The target is a type I restriction enzyme HsdR N-terminal domain-containing protein from Cyanophyceae: MNHIFSTIDFQAIKNNPNFKEDSVREVIILPLLTSLGYQEDNIERSKTLRHPFLKVGSKKRPINLIPDYVLKVNQSYAWVLEAKKPTENIYEGDSVEQVYSYATHPEIRSNYFALCNGLEFSLFKTLDTSTPILYFSLDEITYSWQELTQYF

The starting design is a 69-residue minibinder: NEDDVEEVLARIVRALASDEQGLSKFQFFIRRMIHELRKNGNDELADKVEAAFKKFLRAVEEVMEAAEQ

Folding the sequences together gives this model.
């Protein structure tokens, strides 16, 4: 059965050190979001989130948070999606913690967040990051497509 | 007969899928194991596990398509 990535050579992606976050956004994420029915009016790209200053001693230190994609359903922020380069771990550690901080931000407060490194995709409930609720390889997206679409 | 094996596999897959996240959790644990094997330098074993898991997914798809008929 054909799927949205049937023309993509994922083995070439694995072997290409120049396939980085920008390539993941253009080659993988944009077609994915389009196929899920998202359009420009319900995608906020590179949104700068204002964070209260962190005070260390007598100095304020601004913290800037810039999620790649903030996705809306019925005017509410439903989930945050972040692109990573193919070598990044997207199921635990610093990458997940980064995107968690976006999803919990007071301006967002989404119930879900996701990461995609051009090879695999992870989806989390914001309130339980111990295990992804959906994790799959993009070359096998057909087996997860129905479950993926039910979160929208 | 040989169709009995496919029916048993279909029952296992449906049992995993009957948990709202059962098949997704199984895929995550397999993918995590593959990543650990590669991190530890066991790329040959990781490739074998990955190939076997992809065959499993194709078998799942065939079983689910047959059930829809």
């Amino acid at each position: 059965m054909n799927h949205i990535f049937s023309t993509i050579d994922f083995q070439a992606i694995k072997n290409n050190p120049n396939f980085k976050e920008d390539s993941v956004r253009e080659v993988i994420i944009l077609p994915l979001l389009t196929s899920l029915g998202y359009q420009e009016d319900n995608i906020e790209r590179s949104k700068t989130l204002r964070h209260p200053f962190l005070k260390v001693g007598s100095k304020k230190r601004p913290i800037n948070l810039i999620p790649d994609y903030v996705l809306k359903v019925n005017q509410s922020y439903a989930w945050v999606l972040e692109a990573k380069k193919p070598t990044e771990n997207i199921y635990e550690g610093d990458s997940v913690e980064q995107v968690y901080s976006y999803a919990t931000h007071p301006e967002i407060r989404s119930n879900y967040f996701a990461l995609c490194n051009g090879l695999e995709f992870s989806l989390f409930k914001t309130l339980d990051t111990s295990t992804p609720i959906l994790y799959f390889s993009l070359d096998e997206i057909t087996y997860s497509w129905q479950e993926l679409t039910q979160y929208f | 007969n040989e169709d009995d094996v496919e029916e048993v596999l279909a029952r296992i897959v449906r049992a995993l899928a009957s948990d709202e996240q059962g098949l997704s959790k199984f895929q995550f644990f397999i993918r995590r194991m593959i990543h650990e094997l590669r991190k530890n330098g066991n790329d040959e074993l990781a490739d074998k596990v990955e190939a076997a898991f992809k065959k499993f997914l194709r078998a799942v798809e065939e079983v689910m398509e047959a059930a829809e008929q």

The site runs along the target's strand around Y135 and into the helix carrying Y143 and E147, with Y91 and E120 nearby. Binder helix 2 covers the strand and Y91, while helix 3 meets target D139, E140 and Y143. Target residues mentioned here are M1, K14 and those numbered above 69; all others are the binder's. Nothing has been assayed, and every structure and effect on binding is a model's prediction.

With E20P, Q21R and R32L, predicted affinity falls sharply relative to the starting design. R32 lies against target Y91, whereas E20 has no stable partner and Q21 only grazes I133 and E147. The variant cannot be placed reliably, but R32L is a reasonable suspect because it alters the one established contact.

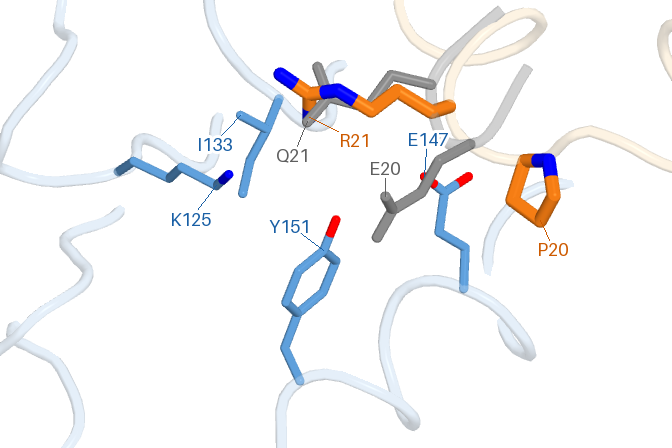
Q21R and E20P, overlaid on the earlier pose near target I133 and E147, with old side chains gray, new ones orange and target residues blue. Dashes in these pictures mark polar contacts in a single prediction; the description keeps to bonds found in a majority of the models.

The F28R, R32F, E50Q variant is predicted to be strongly affinity-reducing. F28 sits among target Y91, T131, P132 and Y135, a largely nonpolar patch where arginine's charge may be hard to accommodate. R32F also changes the side chain against Y91, while E50 has no regular partner. No dependable complex emerges to separate these effects.

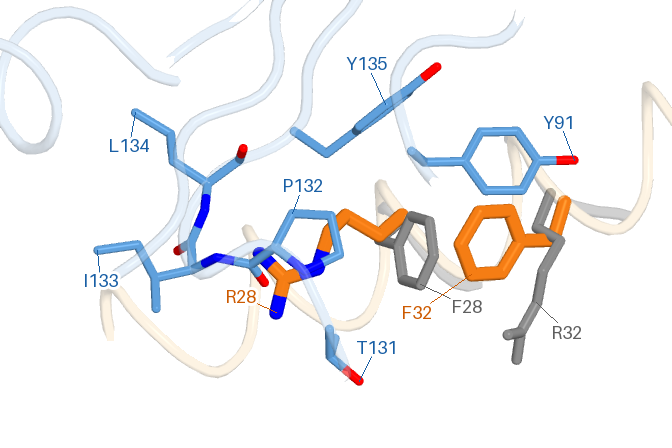
F28R and R32F, overlaid on the earlier pose beside target Y91, T131, P132 and Y135.

For binding to the target, Q21R with E36R is predicted to be inconsequential. R21 settles against target I133, E36R removes a negative charge from beside target E92 without finding a partner, and H35 gains a hydrogen bond to Y135. These changes look helpful, so the contacts do not explain the flat result. The starting design remains the current lead.

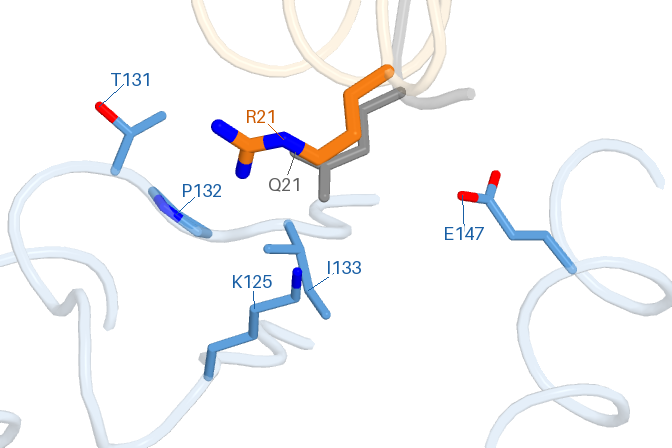
Q21R, with target K125, I133 and E147.

The binding outlook for F28N, K54E and E65Y is likely very negative, and the binder's placement becomes uncertain. Asparagine gives up F28's aromatic packing. K54E replaces a salt bridge to target D139 with an acid facing D139 and E140, which probably repels. E65 has only a glancing contact with target M1 to lose.

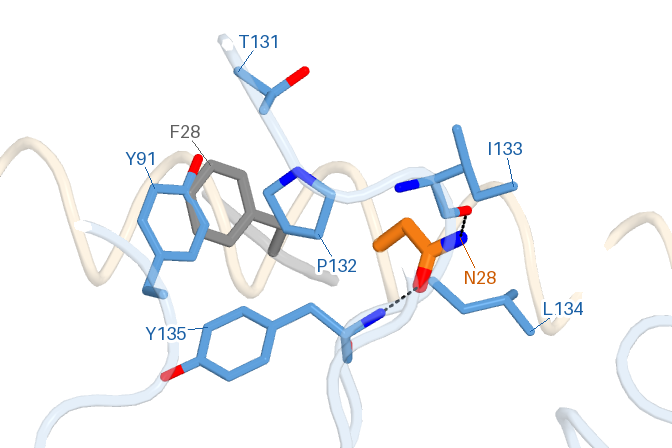
F28N, with target Y91, T131, P132 and Y135.

The predicted outcome for Q27L with E61K, compared with the current lead, is a loss. Q27 hydrogen-bonds to the backbone of target Y135, which a leucine side chain cannot do. E61 hydrogen-bonds to and rests on Y143, and lysine reverses its charge. Without a trustworthy pose, either could be responsible.

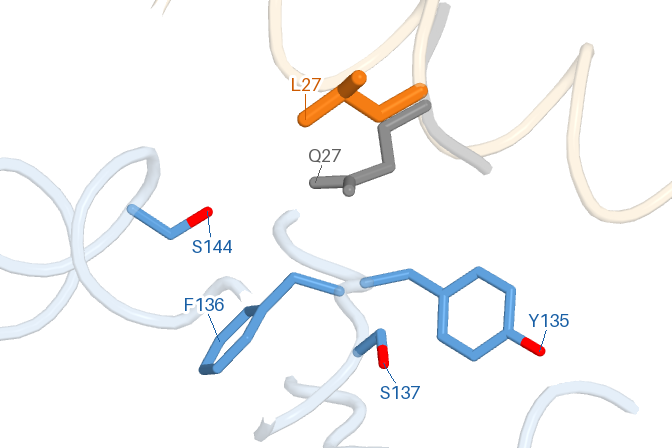
Q27L, with target Y135, F136, S137 and S144.

Q27D and E65P in the binder are expected to weaken binding greatly, and no clear binding mode is found. Aspartate is shorter than glutamine and lacks its hydrogen-bond donor, so it may fail to engage the target's Y135 backbone. Proline could separately disturb the end of helix 3.

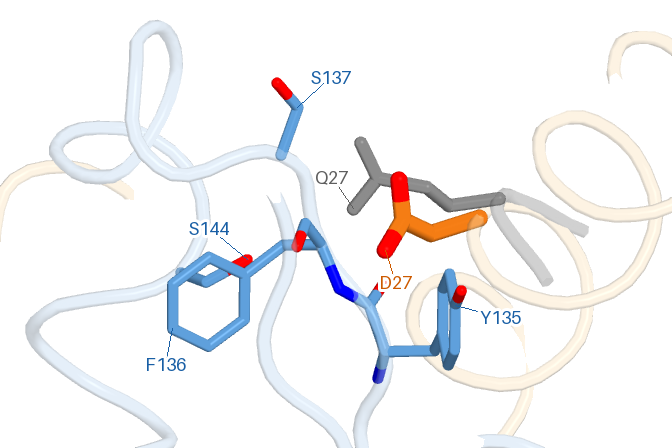
Q27D, overlaid on the earlier pose near target Y135, F136 and S144.

Following R31H and E61M, predicted affinity increases. H31 keeps the arginine's packing on target Y135, adds S137 and hydrogen-bonds to E140. M61 gives up the hydrogen bond to Y143 but still lies against it, as suits a flexible nonpolar side chain beside an aromatic ring. Q27 leaves the Y135 backbone and F136 to hydrogen-bond with E140 and S144, and H35 now packs against E120. The compact histidine may allow a closer fit, though neither mutation is tested alone. Both are carried forward in the current lead.

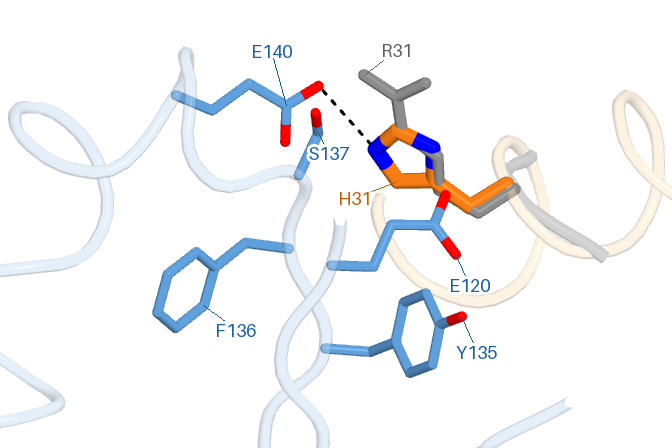
R31H, with target E120, Y135, S137 and E140.

The F28E, H31L variant is modelled as severely affinity-reducing, with no settled position on the target. Leucine cannot keep H31's hydrogen bond to target E140, and glutamate brings a charge to the patch around P132 and Y135. Both are plausible costs.

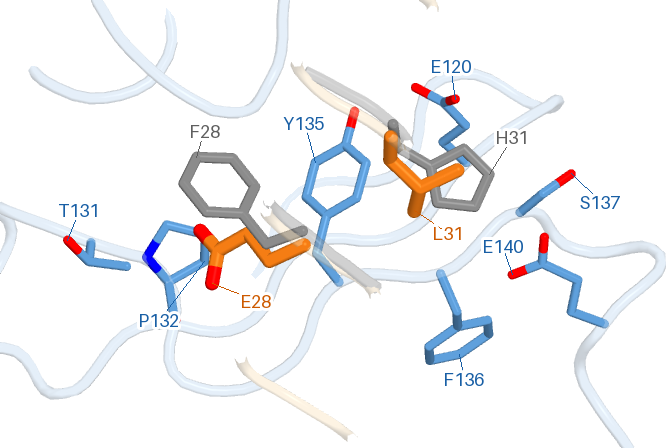
H31L and F28E, overlaid on the earlier pose near target P132, Y135 and E140.

F28Y with R32Y is predicted to be very harmful to binding. The first mutation only adds a hydroxyl, but the second puts a rigid ring where a flexible arginine meets target Y91. Crowding between neighbouring rings is possible, although the modelled complex is too uncertain to show it.

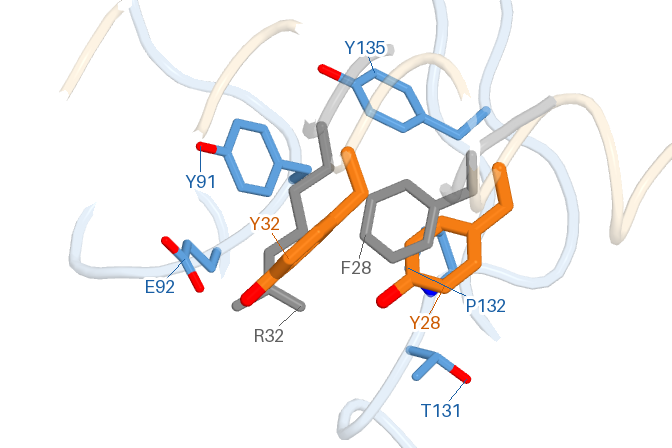
F28Y and R32Y, with target Y91, T131, P132 and Y135.

For R32V, E50L and L57Y, the outlook for binding is likely strongly negative. Valine has little of R32's reach toward target Y91. In the current lead E50 forms a salt bridge with target K14, which leucine cannot make, and L57 fits against E140 and Y143, where tyrosine may be too large. The variant has no convincing pose.

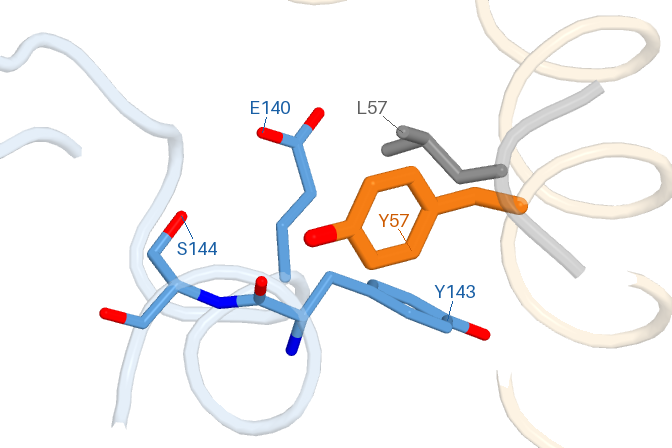
L57Y, overlaid on the earlier pose beside target E140, Y143 and S144.

Against the current lead, K54R with M61V is computed to be a large loss, and the docking becomes unreliable. K54 forms salt bridges with target D139 and E140, and arginine keeps the charge while changing its geometry. Valine is shorter than methionine, less suited to a helix, and may fall short of Y143. Retaining charge and nonpolar character is apparently not enough here.

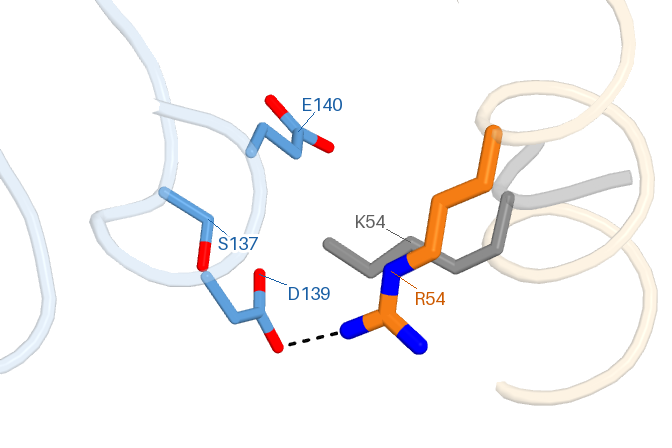
K54R, with target S137, D139 and E140.

H35Q and L57P are predicted to weaken binding drastically, leaving no credible complex. H35 lies against target Y91 and hydrogen-bonds to E120; glutamine could supply a hydrogen bond but has no ring. Proline within helix 3 probably distorts the segment facing E140 and Y143, so this says little about glutamine alone.

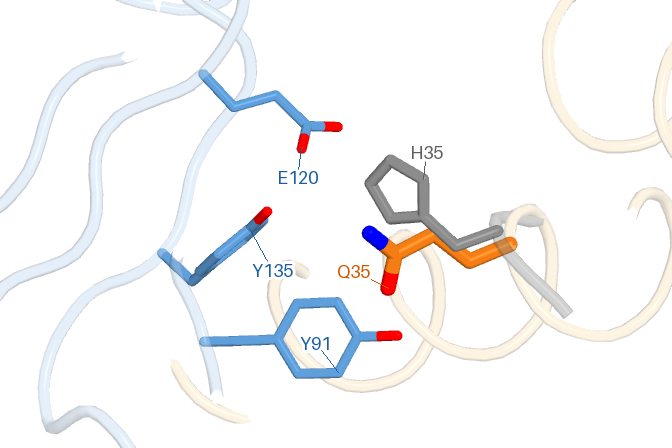
H35Q, overlaid on the earlier pose near target Y91, E120 and Y135.

After F28K, L57I and R58M, modelled affinity drops steeply. Lysine puts a charge into F28's largely nonpolar surroundings, and isoleucine moves the branch point of the side chain that meets target E140 and Y143. R58 only brushes Y143. With the binder's position unresolved, the cause stays open.

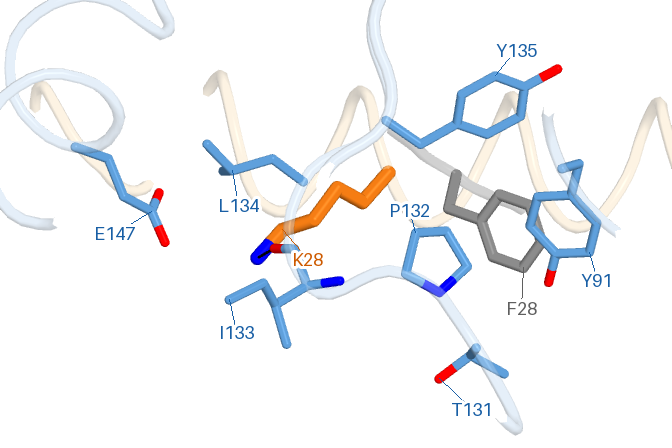
F28K, with target Y91, T131, P132 and Y135.

The F28I, R32K, E50V variant is also expected to be heavily affinity-reducing, and yields no reliable arrangement. Isoleucine stays nonpolar but loses the ring, lysine lacks the flat guanidinium group that arginine can present to target Y91, and valine removes the salt bridge to target K14. Every replacement of R32 so far accompanies a large loss, though always alongside other mutations.

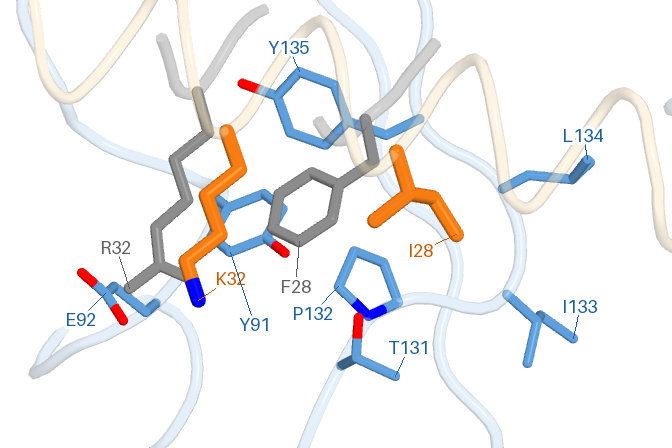
F28I and R32K, with target Y91, T131, P132 and Y135.

For binding, Q27V with H31K is predicted to be highly damaging. Valine cannot reproduce Q27's hydrogen bonds to target E140 and S144. Lysine might pair with E140, but it lacks the ring that H31 lays against Y135 and S137. The model finds no firm alternative fit.

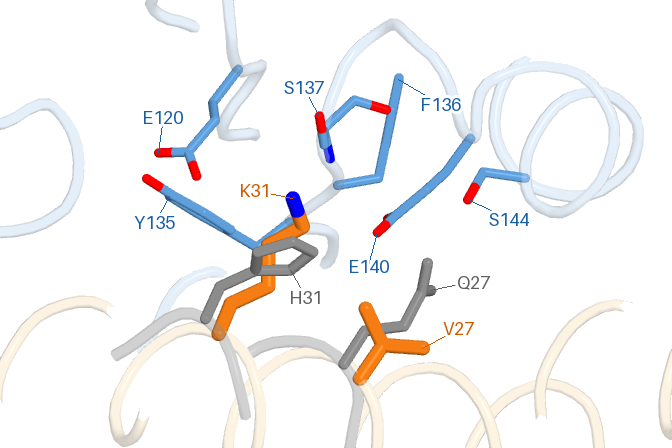
H31K and Q27V, overlaid on the earlier pose near target Y135, S137, E140 and S144.

S24D with F53T has a binding outlook that is likely very poor, and its pose is indeterminate. S24 touches target L134 and hydrogen-bonds to E147, so aspartate probably sets acid against acid. F53 has little contact with E140, but shrinking it might loosen the binder's own helix packing.

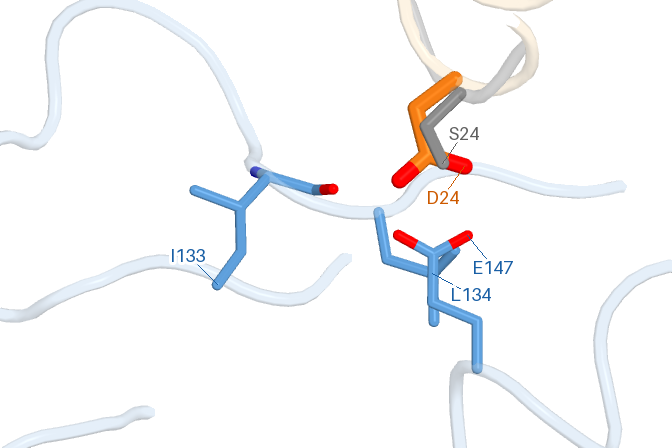
S24D, overlaid on the earlier pose beside target I133, L134 and E147.

The predicted result of F28W with H35L is a major loss relative to the current lead. Tryptophan may overfill the space between target Y91, P132 and Y135, while leucine removes H35's hydrogen bond to E120. No well-defined complex is available to distinguish the two.

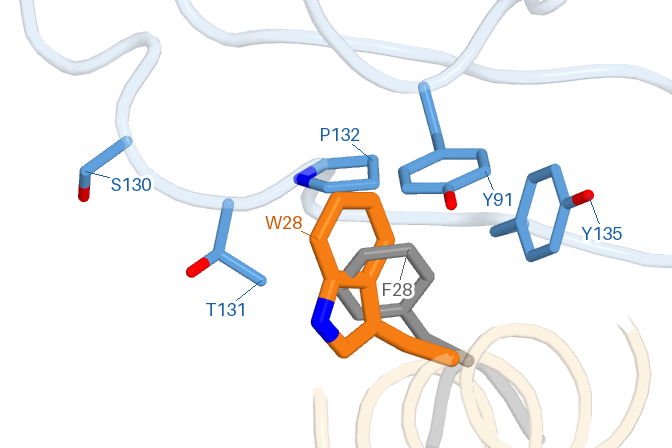
F28W, with target Y91, S130, P132 and Y135.

E6D, F28T and M33R together are predicted to strengthen binding. T28 leaves phenylalanine's contacts with target Y91, T131 and P132, packs against L134 and Y135, and hydrogen-bonds to the Y135 backbone. The binder shifts, bringing E20 onto Q146, Q21 onto E147 and L23 onto Y143, while S24 loses its hydrogen bond to E147 and H35 disengages from E120.

A small side chain with a hydroxyl may let helix 2 approach the strand and bond to its backbone, a combination the other replacements of F28 do not offer. Positions 6 and 33 have no lasting target contact before or after, so F28T is the likeliest contributor, but indirect effects remain possible. All three mutations enter the current lead.

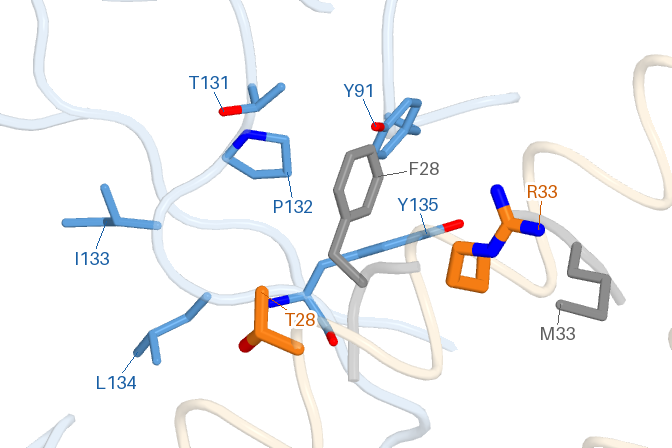
F28T and M33R, with target Y91, P132, L134 and Y135.

With E20P and F53K, predicted affinity rises over the current lead. In the shifted pose F53 rests against target E140, and lysine turns that contact into a salt bridge, a natural match for an acidic partner. P20 keeps the contact with Q146 and sits near the start of helix 2, where proline is often tolerated. Q27 and H31 let go of their earlier hydrogen bonds to E140; H31 now bonds to E120, R32 to Y91 and H35 to Y135. E20P also appears in an earlier losing variant, so its effect may depend on the pose, or that loss may come from its companions. Both mutations are kept.

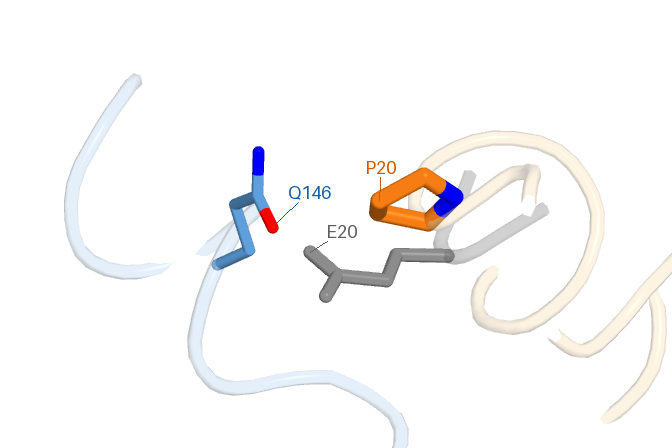
E20P, with target Q146.

The best design overall carries E6D, E20P, F28T, R31H, M33R, F53K and E61M. It has a confidently modelled interface and is predicted to bind far better than the start: NEDDVDEVLARIVRALASDPQGLSKFQTFIHRRIHELRKNGNDELADKVEAAKKKFLRAVMEVMEAAEQ

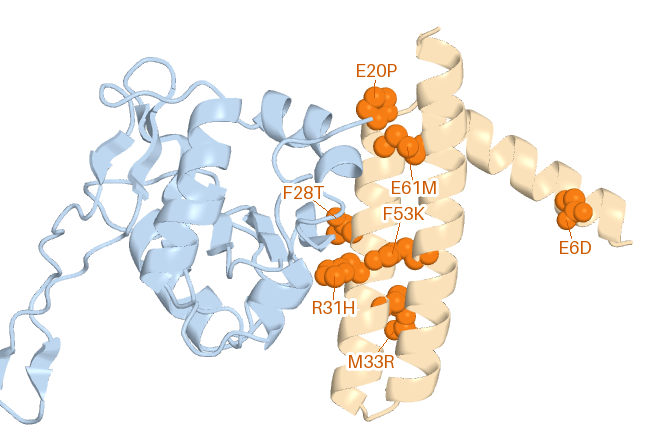
The final complex, with the target pale blue, the binder pale orange and side chains that differ from the start as orange spheres.

The predictions favor a helix 2 that fits closely along the target's L134 to S137 stretch, with compact polar side chains at its centre. That means threonine at 28 for the Y135 backbone, and histidine at 31 to lie along the strand and bond to E120. Serine at 24 and glutamine at 27 both hydrogen-bond to S144, with Q27 also reaching the E140 backbone. Arginine at 32 and histidine at 35 cover Y91, and K39 pairs with E92. Around target Y143, the favored side chains are nonpolar: L23, L57 and M61. Target E140 is best met by lysine at 53, with K54 left in place.

The predictions disfavor acids facing target D139, E140 or E147, charged or still larger side chains at 28, nonpolar replacements for the hydrogen-bonding residues at 27, 31 and 35, any of the tested replacements of R32, and proline within helix 3. Every variant combines mutations, so these preferences are inferences, and they are best supported in the combinations modelled here.